# Tuning a nanobody against an Asp23/Gls24 family protein

The target is an Asp23/Gls24 family envelope stress response protein from a Candidatus Acetothermia bacterium.

Target sequence: MAEARVEVQLPFGRLVLRPEVLAAIVGKTVDQIEGVKLWHPKGFMGVLGGESGVELDFPEPGVISVNVKIAVMYGYPVHEVAQGVQQAVREALEGFAGVRAKEVNVYVQEVFLPELELEGGEDAAE

Starting nanobody, numbered sequentially rather than by an antibody scheme: QVQLVETGGGLVQAGGSLRLSCAASGNISSLFMVGWYRQAPGKQRELVAAIFSTGNINYADSVQGRFTISRDNAKNAVYLQMNSLTPEDTAVYFCNALKKKPGSKFKLYKYWGQGTQVTVSS

The predicted pose of the binder on its target:
């Protein structure tokens, strides 16, 4: 009963993608976006290789729906960041995996503060 | 390293207006945030207004509708237009900037100006 994977037709066969690969594409895409990180529940440990902030659904063959939970750094416009995440994730899944993204839902779970360093310049440690 | 210089402070009657300027030594459009804080005697420094690199603007509730922050990239300066001033606005006003630390996604360098006195008399 392992239908938790996606198959895409190739010229001489098929491409079979595990959900973990698709979730990794989503997670890495989010990591590349300024002011955003994938949200994890308190106490989460990624030692098992899961992407706990990414939920996938497969409504039809070759079609994917994504729920992605993010945290946004203070100072970034949350609405615009969420739209950018949505667009980037859709493009990555379609471009890297060849699937059709029916929807990408972005859940902003928290706003976090940046780390501030001492006044006086980039080289001043103290 | 970013140096910030405030100008435009002074003495003004209640109901009057002042315009503060903050000139930056670097390219102001490359800063993550430029803004104004103020500190009245015996009080903690508080945010007044900030403009982010995205163009988004935040105001303290106490100044909303009376103060306007703006950025002029050609003049490399940020302005605070202060209208309908009251004695409660009396404070030293500080320009503040945040700059992304190279190679870091979530760390910022913080810079302060020396401050400019604003005194609103009744």
């Amino acid at each position: 009963m392992a239908e938790a994977r996606v198959e895409v037709q190739l010229p001489f066969g098929r491409l079979v993608l595990r959900p973990e690969v698709l979730a990794a594409i989503v997670g890495k895409t989010v990591d590349q976006i300024e002011g955003v990180k994938l949200w994890h529940p308190k106490g989460f440990m990624g030692v098992l290789g899961g992407e706990s902030g990414v939920e996938l659904d497969f409504p039809e063959p070759g079609v994917i729906s994504v729920n992605v939970k993010i945290a946004v750094m203070y100072g970034y416009p949350v609405h615009e960041v969420a739209q950018g995440v949505q667009q980037a994730v859709r493009e990555a899944l379609e471009g890297f995996a060849g699937v059709r993204a029916k929807e990408v839902n972005v859940y902003v779970q928290e706003v976090f503060l940046p780390e501030l360093e001492l006044e006086g310049g980039e080289d001043a440690a103290e | 390293q970013v140096q910030l210089v405030e100008t435009g402070g002074g003495l003004v009657q209640a109901g009057g207006s002042l315009r503060l300027s903050c000139a930056a030594s670097g390219n102001i459009s490359s800063l993550f945030m430029v803004g104004w804080y103020r500190q009245a005697p015996g009080k903690q420094r508080e945010l007044v207004a900030a403009i982010f690199s995205t163009g988004n603007i935040n105001y303290a509730d106490s100044v909303q509708g009376r103060f306007t922050i703006s950025r002029d990239n050609a003049k490399n300066a940020v302005y605070l237009q202060m209208n309908s001033l009251t004695p409660e606005d009396t404070a030293v006003y500080f320009c503040n900037a945040l700059k992304k630390k190279p190679g870091s996604k979530f760390k910022l360098y913080k810079y302060w100006g020396q401050g400019t006195q604003v005194t609103v008399s009744s």

All structures and binding changes here are computed predictions, not measurements.

## 1. F52L and L108K

Predicted annotation for F52L with L108K: strongly affinity-reducing. In the starting design, our first incumbent, CDR2 residue F52 rests against target Y74 and G75. In CDR3, L108 touches target P114 and L116 while its backbone hydrogen-bonds to those of target E115 and E117.

The candidate cannot be placed reliably on the target. Putting lysine's charge against proline and leucine is a plausible cause, but the two substitutions cannot be separated.

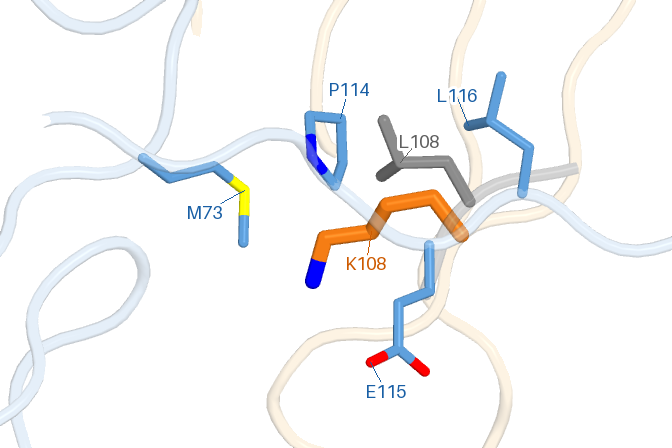
L108K beside target M73, P114, E115 and L116, with the old side chain gray, the new one orange and target residues blue. In every panel, a dashed line is a polar contact in that particular model; the text goes by what most predictions agree on, which may be fewer bonds.

## 2. N58Q and L108E

The N58Q/L108E variant's predicted affinity sinks far below the incumbent's. Binder N58 starts with a hydrogen bond to target Y74, but no dependable complex emerges to show what glutamine does instead. Both charges at binder position 108 have now accompanied a large loss, suggesting a need for a nonpolar side chain, although each came with a second substitution.

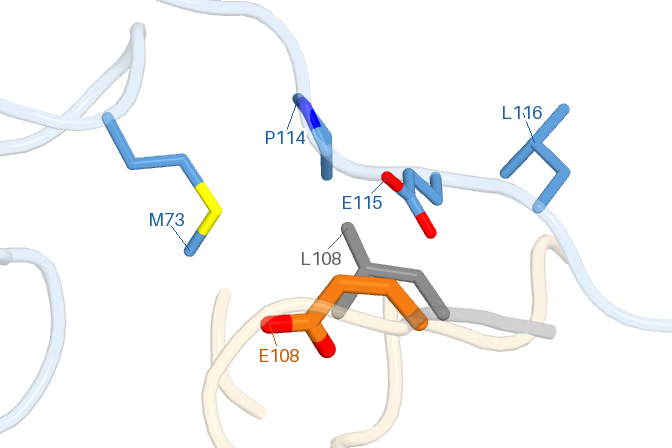
L108E with target M73, P114, E115 and L116.

## 3. F52I and T54Q

The F52I/T54Q variant shows essentially unchanged binding in the prediction. Isoleucine keeps phenylalanine's contacts with target Y74 and G75, and glutamine meets target P77 as threonine does. An aromatic ring therefore seems optional at binder position 52. The starting design stays.

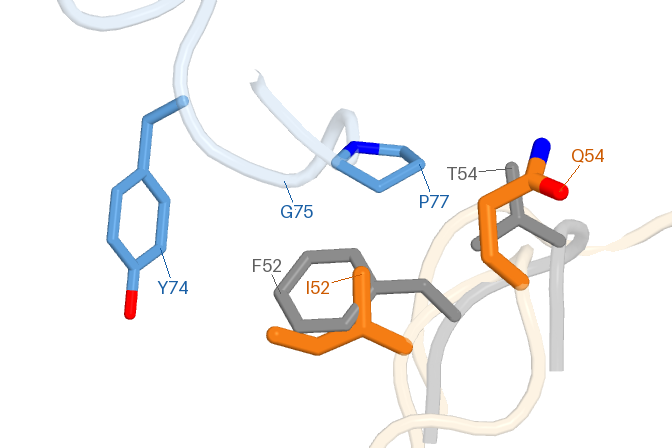
F52I and T54Q with target Y74, G75 and P77.

## 4. L108F

With L108F, the modelled complex seems more tightly bound. Phenylalanine preserves the backbone hydrogen bonds and the contact with target P114, while touching target M73 in place of L116. CDR2 gains too: T54 hydrogen-bonds to the backbone of target G75 and meets target Y76, and binder N56 reaches target G75.

The larger ring probably fills this nonpolar patch better, as methionine and proline are both good partners for an aromatic face. This candidate becomes the incumbent.

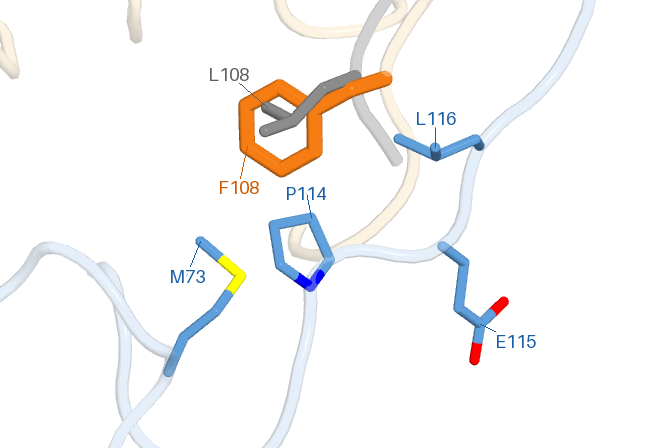
L108F with target M73, P114, E115 and L116.

## 5. L98W

Predicted annotation for L98W: affinity-enhancing. Leucine at this CDR3 position touches only target L116, whereas tryptophan spans target Y74, P114 and L116. Its broad ring appears to link the target loop held by CDR2 with the strand held by CDR3.

Elsewhere, binder F32 gains target G75, contact with target L118 passes from binder Y109 to K110, and binder K107 loses a salt bridge to target E117. L98W is carried forward alongside L108F.

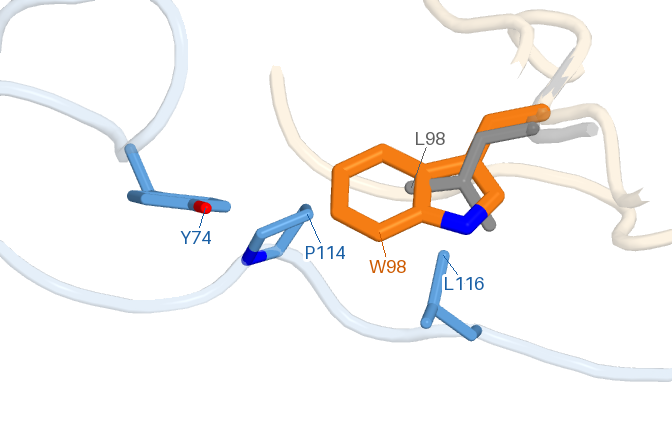
L98W with target Y74, P114 and L116.

## 6. W98L and Y109K

The W98L/Y109K variant's affinity is expected to fall below the incumbent's. Leucine retains target P114 and L116 but no longer reaches Y74. Binder Y109 lies against target E117 and E119, while its lysine replacement only grazes E117. Next door, binder K110 loses its backbone hydrogen bond to target E117 and its contact with target L118.

Undoing the tryptophan likely explains at least part of the decline, and the added positive charge finds no salt bridge despite its acidic surroundings. Neither substitution is kept.

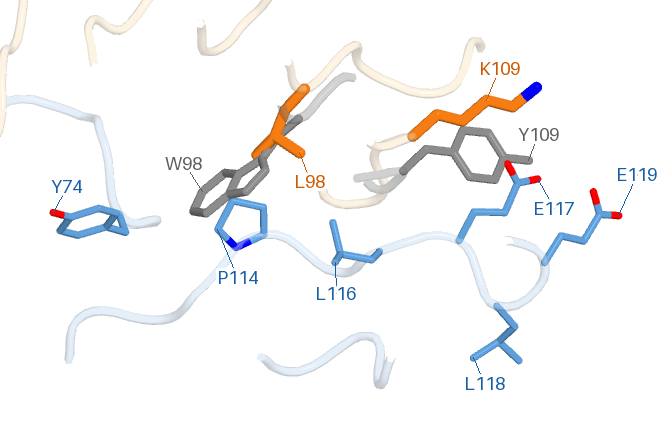
W98L and Y109K with target Y74, P114 and L116 through E119.

## 7. W98L and F108H

The W98L/F108H variant shows greatly reduced predicted binding. The incumbent's two rings together cover target M73, Y74, P114 and L116, and without them no trustworthy binding arrangement appears.

This sequence differs from candidate 4 only at position 108, which points to histidine as the reason the arrangement is lost. A ring alone is apparently not enough: histidine is smaller and much more polar than phenylalanine.

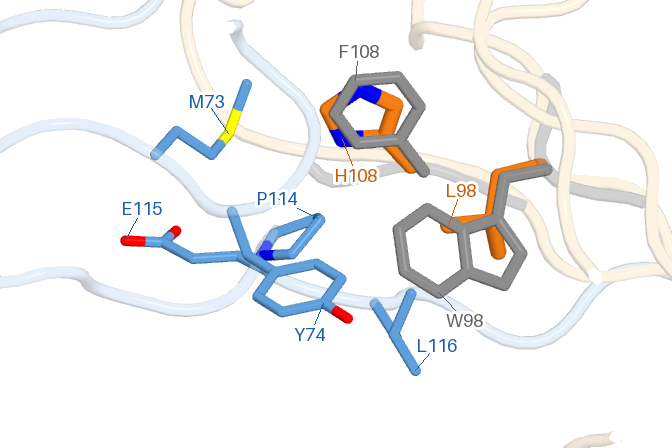
F108H and W98L with target M73, Y74, P114, E115 and L116.

## 8. T54H

With T54H, the computed complex seems about as tightly bound. Histidine stays against target Y76 and P77 but gives up threonine's hydrogen bond to the backbone of target G75. Binder N56 picks up a bond to that backbone while letting go of target P77. The exchanges may simply cancel, and T54 stays.

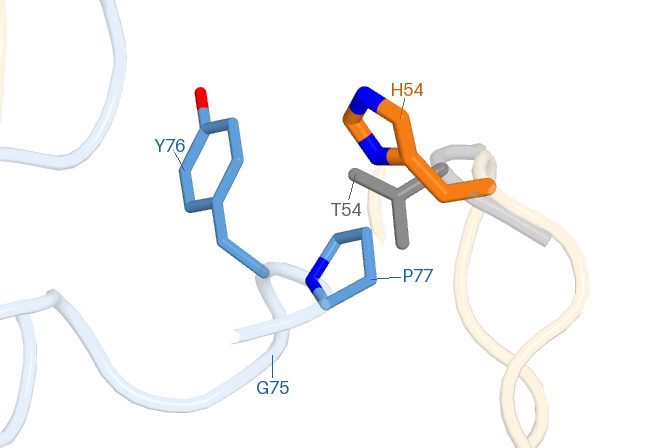
T54H with target G75, Y76 and P77.

## 9. K101R and K110F

Predicted annotation for K101R with K110F: affinity-neutral. In CDR3, arginine preserves K101's salt bridge to target E117. Phenylalanine keeps K110's contacts with target L116 and L118 and its backbone bond to E117, and adds some packing against E117. That extra contact brings no evident benefit, so the incumbent stands.

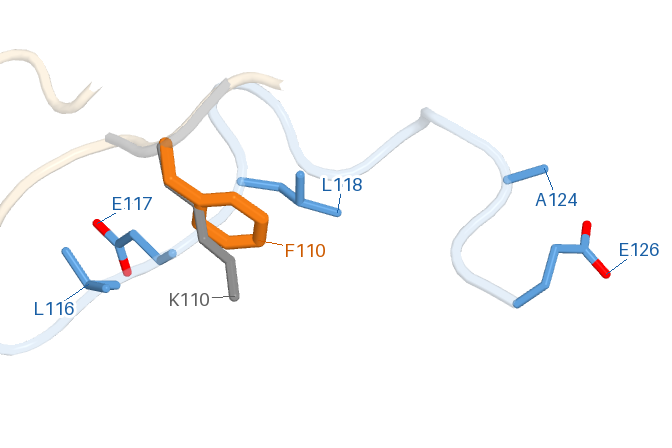
K110F with target L116, E117, L118, A124 and E126.

## 10. K107H and Y111N

The K107H/Y111N variant's predicted affinity stays roughly level with the incumbent's. Histidine adds a hydrogen bond to target E115, which lysine already touches. Asparagine reproduces tyrosine's contact and hydrogen bond with target E119, and binder Q1, K99 and K110 gain polar links to that same glutamate.

These additions do not translate into a better outcome, perhaps because they replace bonds to water. Neither substitution is carried forward.

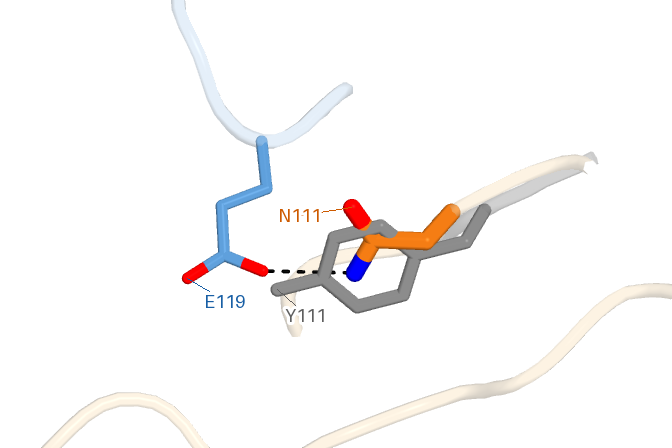
Y111N with target E119.

## 11. K110N

The K110N variant shows much the same modelled binding. Asparagine loses target L118 but keeps the contact with L116 and the backbone hydrogen bond to E117. Reaching L118 from here appears dispensable, and the incumbent is unchanged.

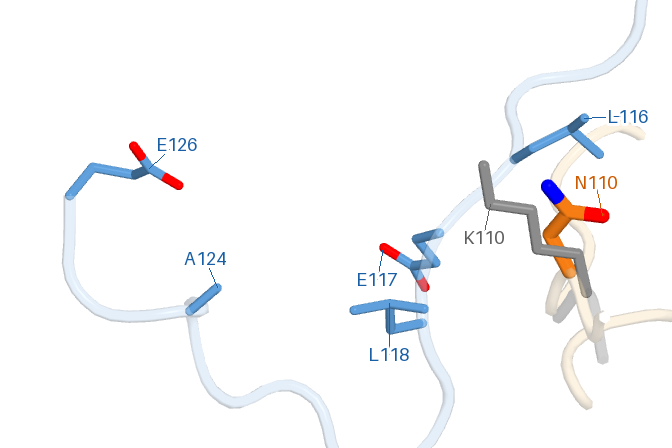
K110N with target L116, E117, L118, A124 and E126.

## 12. Y109W

With Y109W, the predicted complex seems about as tight as before. Tryptophan retains tyrosine's contacts with target E117 and E119 and adds L118. Unlike the ring at binder position 98, this one lies mostly among charged residues, which may explain why extra size earns nothing. Y109 stays.

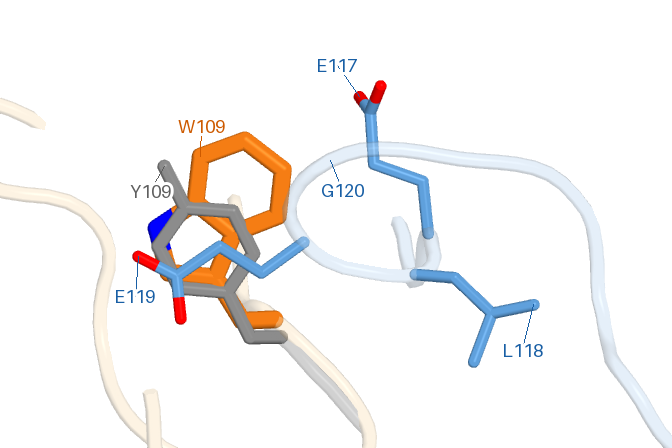
Y109W with target E117, L118, E119 and G120.

## 13. K110R

Predicted annotation for K110R: affinity-neutral. Arginine, like asparagine, drops target L118 while holding L116 and the backbone bond to E117. Lysine, phenylalanine, asparagine and arginine all fare alike here, suggesting that this position contributes mainly through its backbone. The incumbent keeps its lysine.

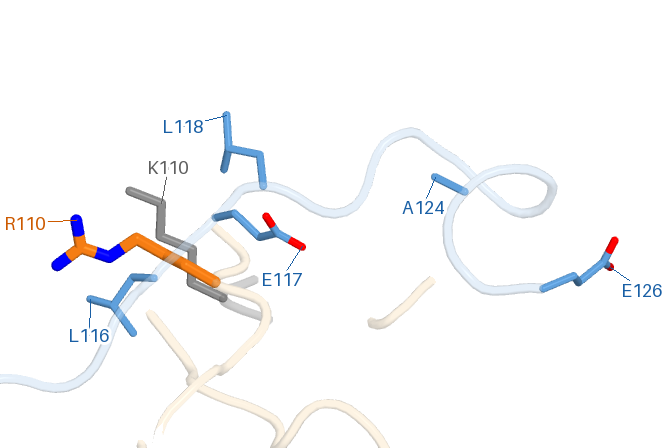
K110R with target L116, E117, L118, A124 and E126.

## 14. N56G

The N56G variant's affinity is expected to remain near the incumbent's. Asparagine at this CDR2 position leans on target G75 and P77, whereas glycine makes no persistent contact. The side chain seems to contribute little despite sitting at the interface. With nothing gained, N56 is retained.

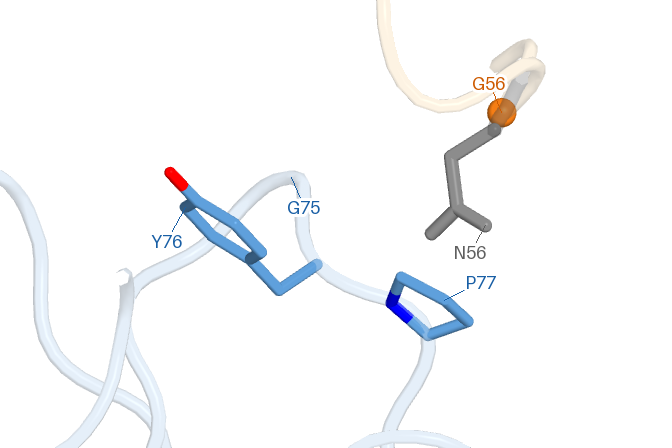
N56G with target G75, Y76 and P77.

## 15. K101L and F106A

The K101L/F106A variant shows sharply reduced binding in the prediction. In the incumbent's CDR3, F106 nestles among target G35, V36, K37, M73 and F112, its backbone paired with target E115. Binder K101 forms a salt bridge with target E117.

The candidate has no convincing placement. Alanine probably leaves the pocket empty, but leucine also removes the bridging charge, so neither can take the blame alone. Both are discarded.

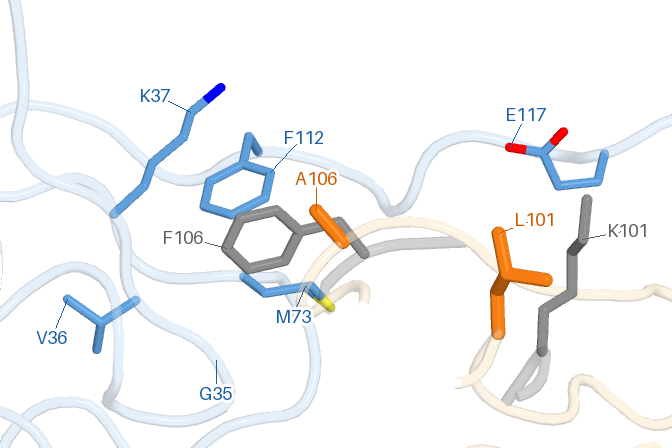
F106A and K101L with target G35, V36, K37, M73, F112 and E117.

## 16. F52N

With F52N, the modelled complex seems far more loosely bound. Phenylalanine covers target Y74 and G75, and replacing it is enough to leave the nanobody's position uncertain. Since isoleucine is tolerated in candidate 3, the likely requirement is nonpolar bulk, which asparagine lacks. Leucine remains unresolved because it came paired with L108K. F52 stays.

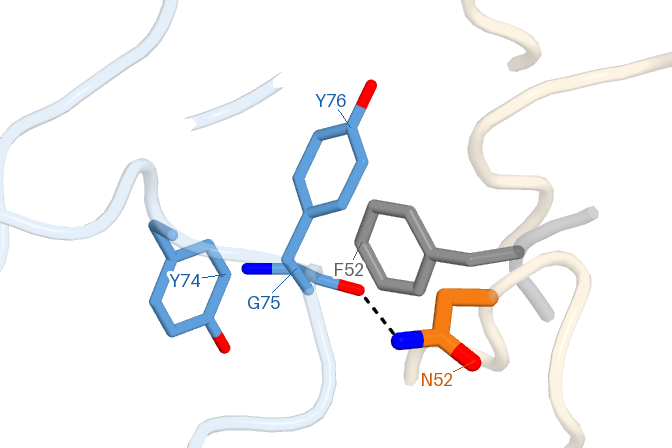
F52N with target Y74, G75 and Y76.

## 17. F32V

Predicted annotation for F32V: strongly affinity-reducing. This CDR1 phenylalanine lies across target M73, G75 and Y76, while valine touches target E34 instead. CDR2 changes as well: S53 gains a hydrogen bond to target E34, but binder F52 loses target Y74, and binder T54 loses its links to target G75 and P77.

Valine is nonpolar but apparently too short to seat the target loop against CDR2. The incumbent holds.

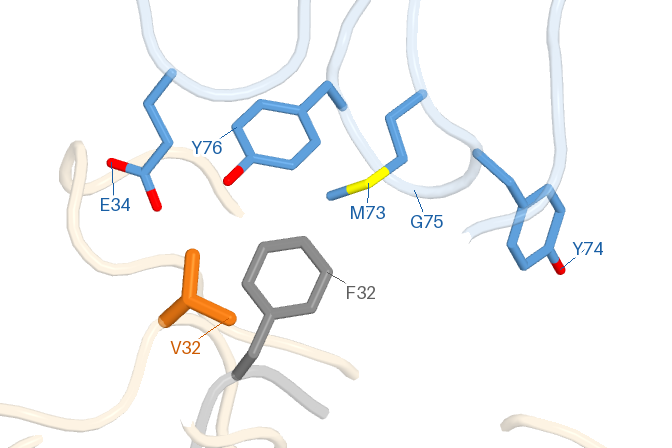
F32V with target E34, M73, Y74, G75 and Y76.

## 18. N58D and K100R

The N58D/K100R variant's predicted affinity rises above the incumbent's. In CDR2, aspartate keeps the hydrogen bond to target Y74 and now also packs against it. In CDR3, arginine preserves lysine's salt bridge with target E34 and adds a hydrogen bond to target Y76. Binder N56 also gains a bond to the backbone of that tyrosine.

Arginine's branched tip can serve two partners at once, which may help, though either substitution could be responsible. Both are kept.

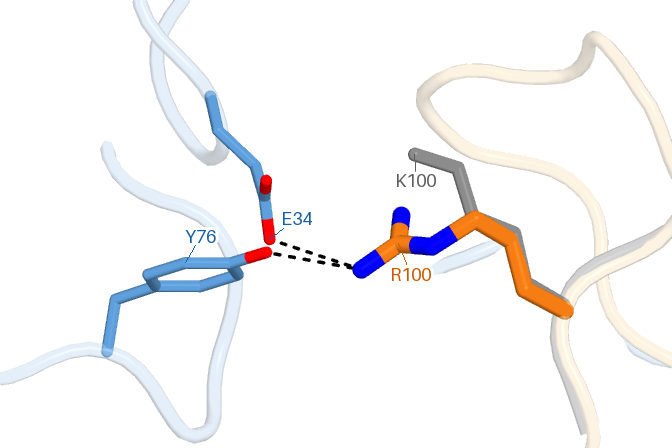
K100R with target E34 and Y76.

## The resulting design

The best design is candidate 18, which carries N58D, L98W, K100R and L108F. It is predicted to bind far better than the starting nanobody, with a confidently modelled interface.

Final sequence: QVQLVETGGGLVQAGGSLRLSCAASGNISSLFMVGWYRQAPGKQRELVAAIFSTGNIDYADSVQGRFTISRDNAKNAVYLQMNSLTPEDTAVYFCNAWKRKPGSKFKFYKYWGQGTQVTVSS

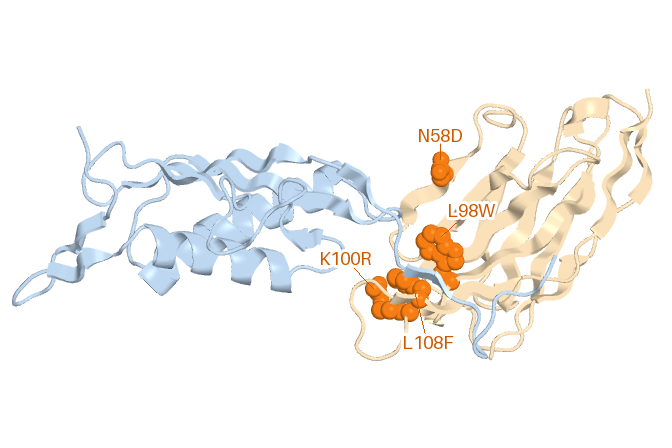
The whole final complex, with the target pale blue, the binder pale orange and side chains that differ from the start as orange spheres.

## What this target wants from a binder

The predictions favor large nonpolar side chains around the target's M73 to Y76 stretch and its P114/L116 patch. On the binder, that means tryptophan at 98, phenylalanine at 32 and 108, and phenylalanine or isoleucine at 52. F106 and a positive charge at 101 also look worth keeping, although they were only removed together.

Around this core, the favored design pairs the backbone of binder 106, 108 and 110 with target E115 and E117. Binder D58 and R100, favored as a pair, supply polar links to target Y74, E34 and Y76. Binder positions 54, 56, 107, 110 and 111 accept the alternatives tried without improving, as 109 does tryptophan.

The predictions argue against shrinking binder F32, putting a small polar residue at 52, or placing histidine, and probably any charge, at 108. They reward fuller coverage of the nonpolar patch and show little return from extra contacts along the target's acidic tail.